The target is a cupin domain-containing protein from Microbacteriaceae.

Target sequence: MASSRTLVDDERFRIVEWTIEPGDAIEMHTHALDYAVLPQEGAVMWAVLPDGSELEVPLVPGEAYTRAAGAAHRMENRGAERIVFTEVESKR

Starting binder sequence: GRAAAFKALGILFQYFLDDDGNVLAAYDAEGRPVRVSDFTPDQAEMAEAVRRTQARLKRERERARRRR

All structures and outcomes here are computed, not measured, with each variant judged on its predicted interface.

## Variant 1: L17F

Binder L17, on the strand, rests against target G62 and shares a backbone hydrogen bond with it. L17F ranks lower than the starting baseline and is dropped. The backbone bond survives, but the ring lies against target A64, suggesting that a rigid aromatic fits this spot less well.

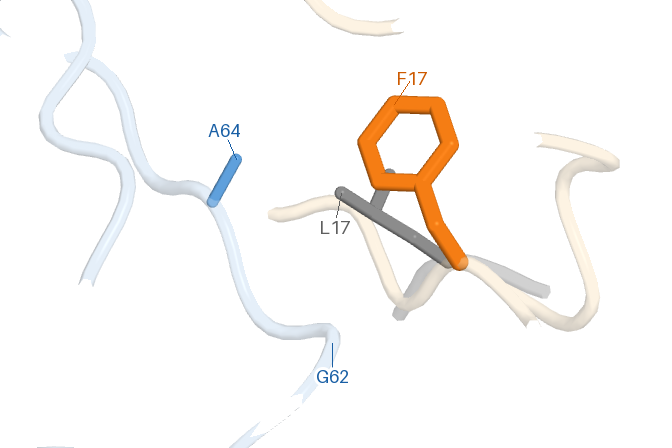
L17F beside target G62 and A64, with the old side chain gray, the new one orange and target residues blue. Dashes in these pictures mark polar contacts in a single prediction; a bond that most other predictions lack is treated as absent in the text.

## Variant 2: L12T

Earlier in the binder strand, L12 pairs its backbone with target T66 and leans on R67 and A68. L12T comes out ahead in the prediction and becomes the baseline. Threonine keeps the pairing and trades the packing for additional hydrogen bonds to target T66. These bonds, and threonine's preference for strands, probably secure the pairing.

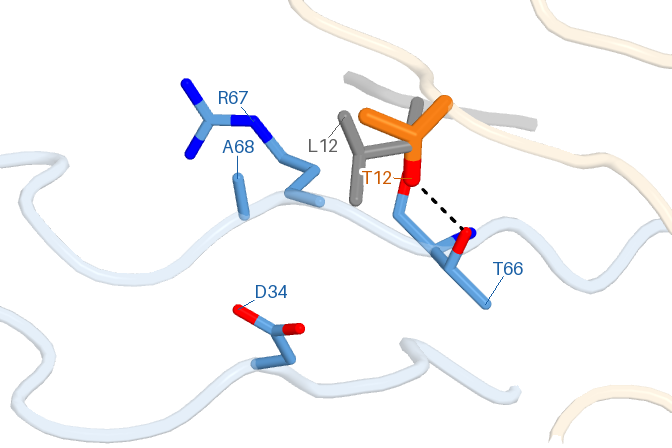
L12T with target D34, T66, R67 and A68.

## Variant 3: R61F

R61, late in the binder's second helix, hydrogen-bonds to target Q40. R61F ranks level with the baseline and is not kept. Phenylalanine finds no lasting partner on the target, so the arginine's bond appears dispensable.

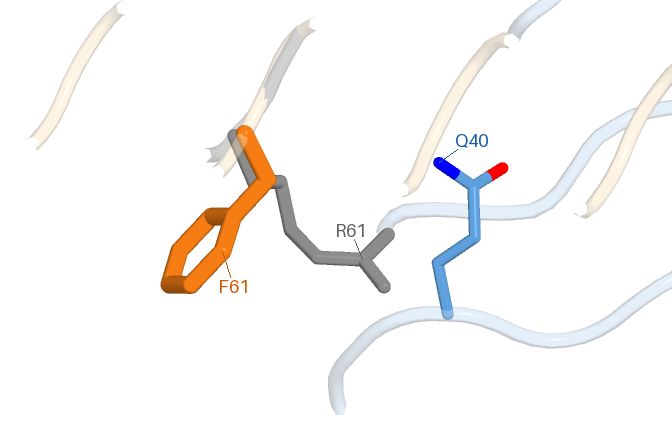
R61F near target Q40.

## Variant 4: T12F

Binder T12 holds target T66 through backbone and side-chain hydrogen bonds. T12F underperforms in silico, so threonine stays. The backbone still pairs, and the ring spreads over target D34, T66, R67 and A68. Broader packing on this largely polar patch apparently cannot replace the hydroxyl's bonds.

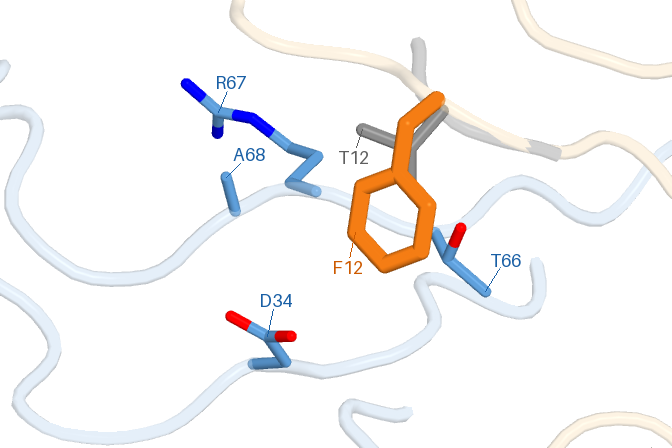
T12F among target D34, T66, R67 and A68.

## Variant 5: G10E

G10, in the loop before the binder strand, only grazes target T66 and R67. G10E leaves the ranking essentially unchanged, and glycine remains. Glutamate forms a salt bridge with target R67, whose benefit may be offset by the cost of shedding water or losing glycine's backbone freedom.

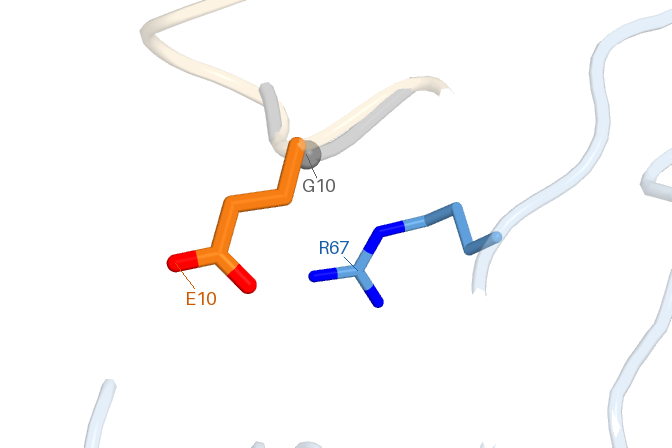
G10E next to target R67.

## Variant 6: A49V

Binder A49, on the second helix, sits against target F13. The prediction puts A49V about even with the baseline, which stands. Valine meets the same ring, while binder T53 loses contact with target T86. The extra hydrophobic bulk seems to fit without adding much.

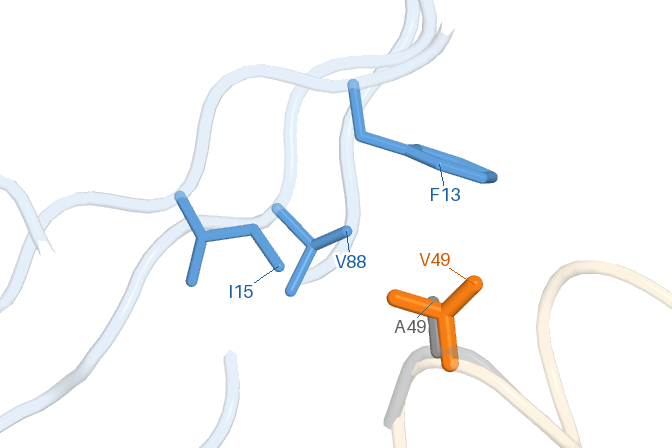
A49V with target F13, I15 and V88.

## Variant 7: M46S

From the same helix, binder M46 reaches target F13, A36 and V88. M46S comes out behind in the prediction and is discarded. Serine makes only glancing contact with target F13 and is probably too short and polar to cover this hydrophobic patch.

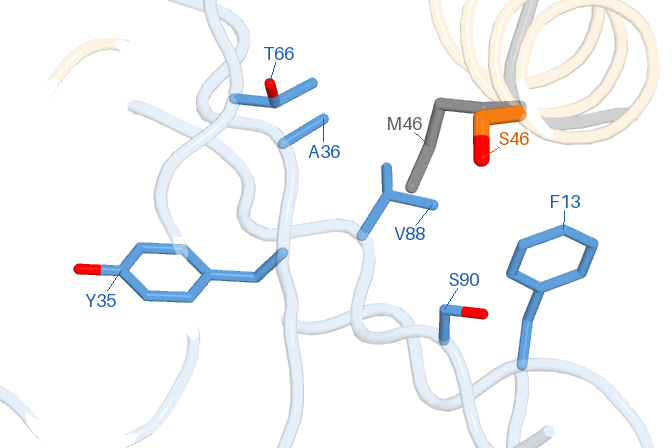
M46S amid target F13, Y35, A36, T66, V88 and S90.

## Variant 8: L17S

Binder L17 both packs against target G62 and bonds to its backbone. With L17S the design ranks lower, so leucine is retained. Serine preserves only the backbone bond, and binder T53 and R61 lose their respective contacts with target T86 and Q40. A small polar residue may give this end of the strand too little support.

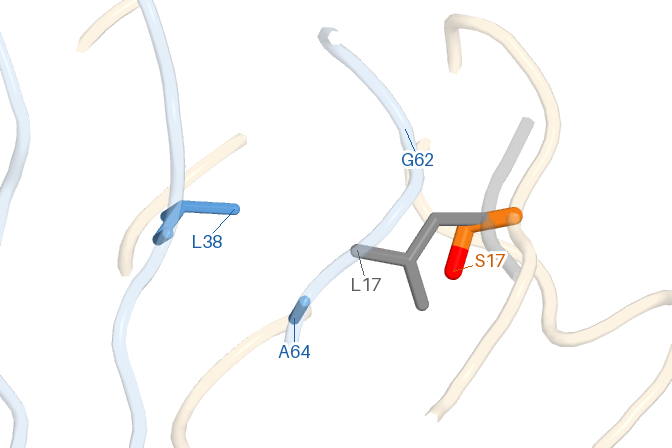
L17S near target L38, G62 and A64.

## Variant 9: F16V

F16, in the binder strand, lies against target E63. F16V outperforms the baseline in silico and is carried forward with L12T. Valine merely brushes target G62, and contacts from binder Q14 to target Y65 and binder R61 to target Q40 fade, so contacts do not explain the gain. One possibility is that a beta-branched residue favors the strand's extended shape.

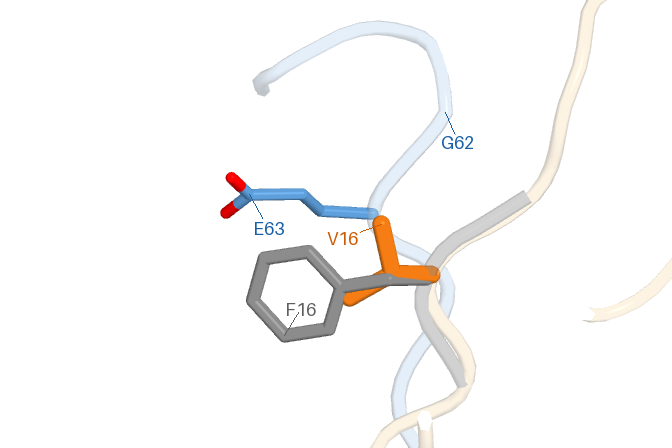
F16V beside target G62 and E63.

## Variant 10: A5E

A5, in the binder's first helix, has no persistent contact with the target. A5E ranks about the same and is left out. Glutamate just reaches target P58, and although binder Q54 and R61 gain hydrogen bonds to target Q40, the position looks too peripheral to matter much.

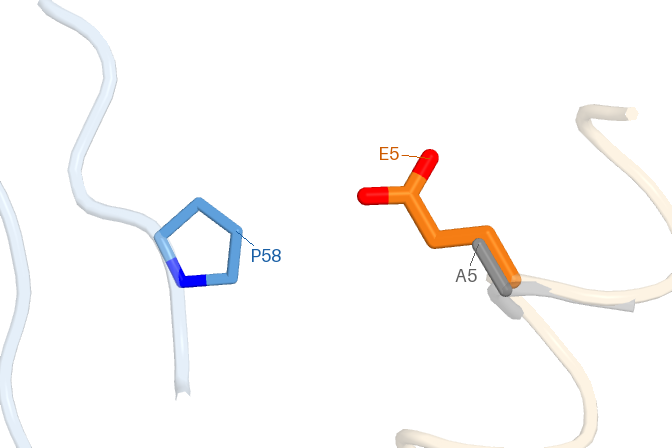
A5E near target P58.

## Variant 11: L9M

Binder L9, also in the first helix, touches target V57, and its backbone hydrogen-bonds to target R67. L9M comes out neither ahead nor behind, so leucine stays. Methionine keeps the bond and shifts its packing to target L55, P58 and Y65, plausibly an even exchange of hydrophobic contacts.

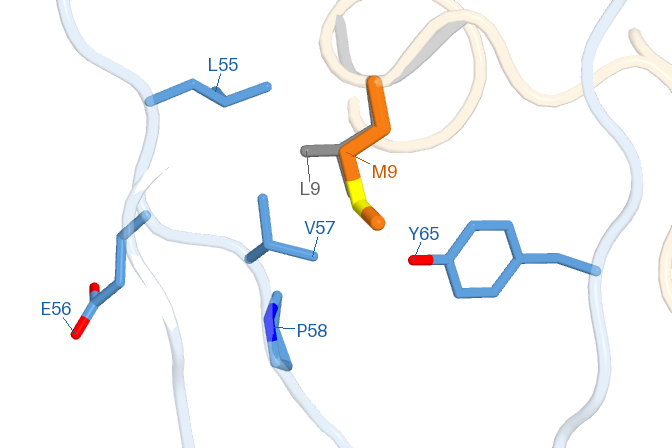
L9M with target L55, E56, V57, P58 and Y65.

## Variant 12: T53Y

Midway along the second helix, binder T53 nestles against target L38 and T86. T53Y ranks far lower and is rejected. Tyrosine leaves both partners for target V8 and I15. The ring is probably too large for threonine's space and may disturb how the helix sits.

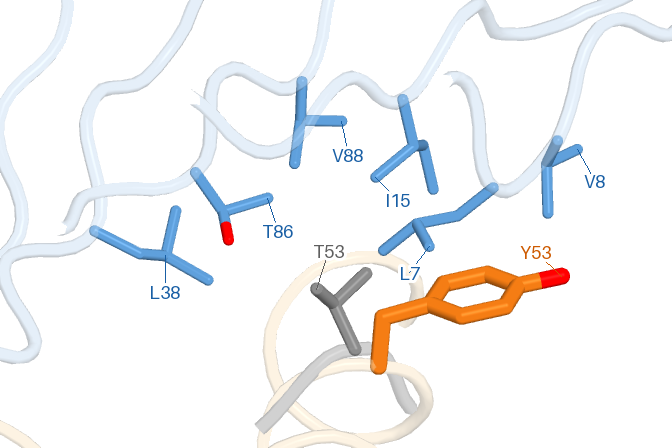
T53Y among target L7, V8, I15, L38, T86 and V88.

## Variant 13: Q14Y

In the baseline, binder strand residue Q14 only skims target E63, A64 and Y65. Q14Y performs comparably in silico and is not adopted. Tyrosine hydrogen-bonds to target E63 and lies against both E63 and Y65. Why these added contacts bring no gain is unclear.

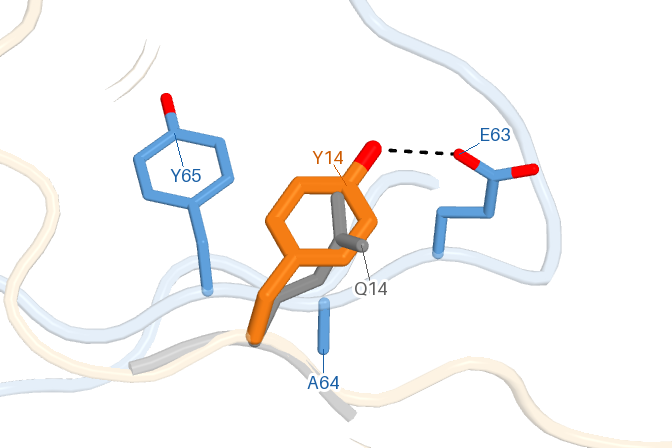
Q14Y alongside target E63, A64 and Y65.

## Variant 14: D42F

Binder D42, early in the second helix, rests on target R92 and forms a salt bridge with it. D42F makes no clear difference to the ranking, and aspartate stays. The ring contacts target S90 instead, which may compensate for the lost charge pair.

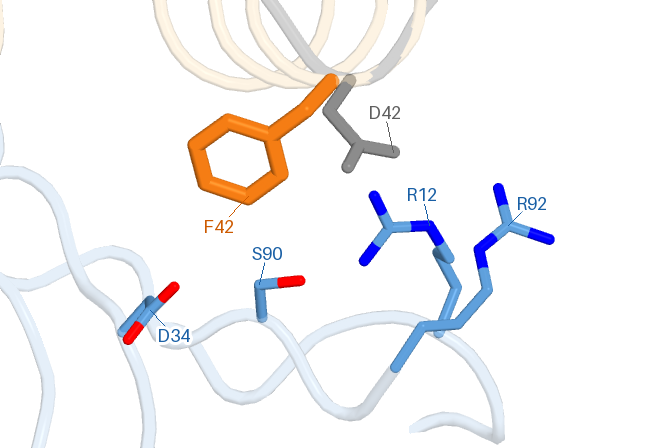
D42F with target R12, D34, S90 and R92.

## Variant 15: Y15F

Binder Y15 pairs with target A64 through the strand backbone. Y15F roughly ties with the baseline and is set aside. Phenylalanine keeps the pairing and packs against A64, while binder D42 loses its salt bridge to target R92. The tyrosine hydroxyl seems to contribute little.

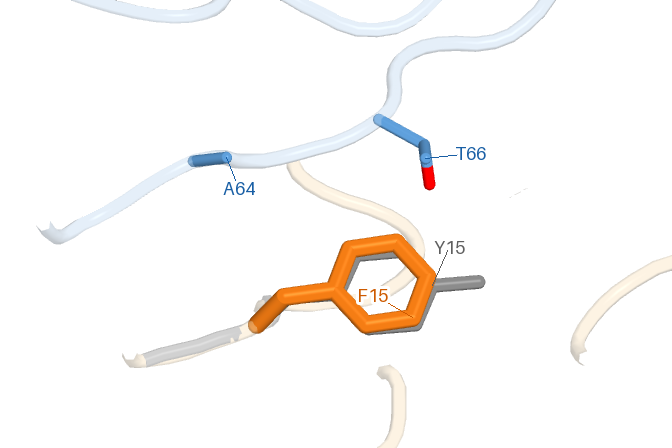
Y15F beside target A64 and T66.

## Variant 16: Y15M

Y15M removes the ring from binder Y15, whose steady link to the target is its backbone bond with A64. The variant ranks on a par with the baseline, so tyrosine remains. Methionine makes the same bond, suggesting that the backbone matters more here than an aromatic side chain.

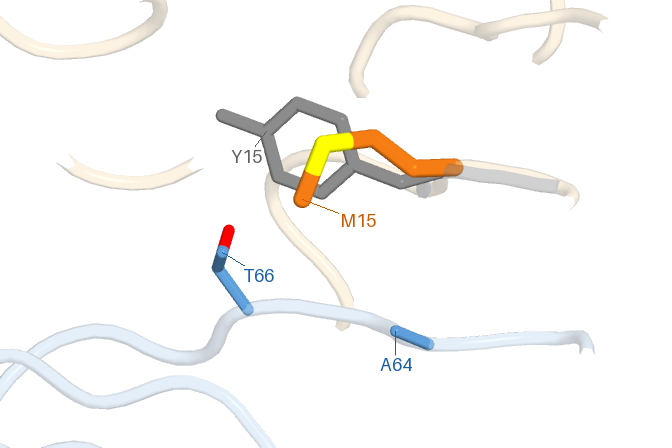
Y15M beside target A64 and T66.

## Variant 17: L17R

L17R puts a charge where binder L17 touches target G62 and pairs with its backbone. The prediction shows little change, and the mutation is not kept. Arginine, like serine, retains only the backbone bond, so lost G62 packing cannot alone explain serine's result. A flexible aliphatic stem may substitute for leucine better than a tiny side chain or a rigid ring does.

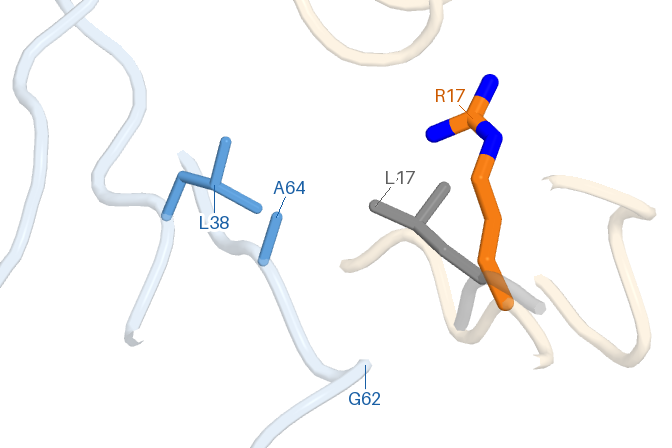
L17R near target L38, G62 and A64.

## What the predictions favor

The best design carries L12T+F16V. It ranks far higher than the start, and its interface is predicted with confidence.

Final binder sequence: GRAAAFKALGITFQYVLDDDGNVLAAYDAEGRPVRVSDFTPDQAEMAEAVRRTQARLKRERERARRRR

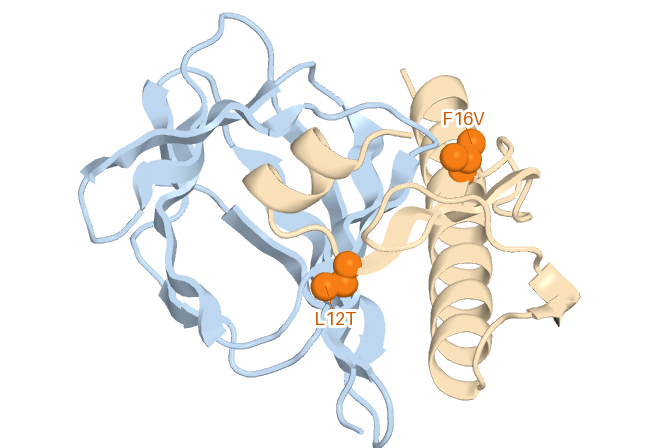
The final complex, with the target pale blue, the binder pale orange and the L12T+F16V side chains as orange spheres.

The predictions favor a binder strand that pairs along the target's backbone, with binder T12 and F13 bonding to target T66, Y15 to A64, and L17 to G62. Binder position 12 does best with threonine, whose hydroxyl adds bonds that leucine and phenylalanine cannot. Position 16 prefers valine to phenylalanine, perhaps for strand geometry. Position 17 accepts leucine or arginine, while serine and phenylalanine are best avoided.

The binder's second helix covers a largely hydrophobic surface. Position 46 appears to need a long nonpolar side chain such as methionine for target F13, Y35, A36 and V88, and serine falls short. Position 53 favors compact threonine against target L38 and T86, and tyrosine there causes the largest setback. Position 49 takes alanine or valine.

Around these anchors, the mutations tried at binder positions 5, 9, 10, 14, 15, 42 and 61 are about neutral, even when they add a salt bridge or hydrogen bond. Binder E45 and E60 pair with target arginines, but their importance is untested. Overall, the predictions reward a well-paired strand and side chains sized to fit beneath the helix more than extra contacts at the rim.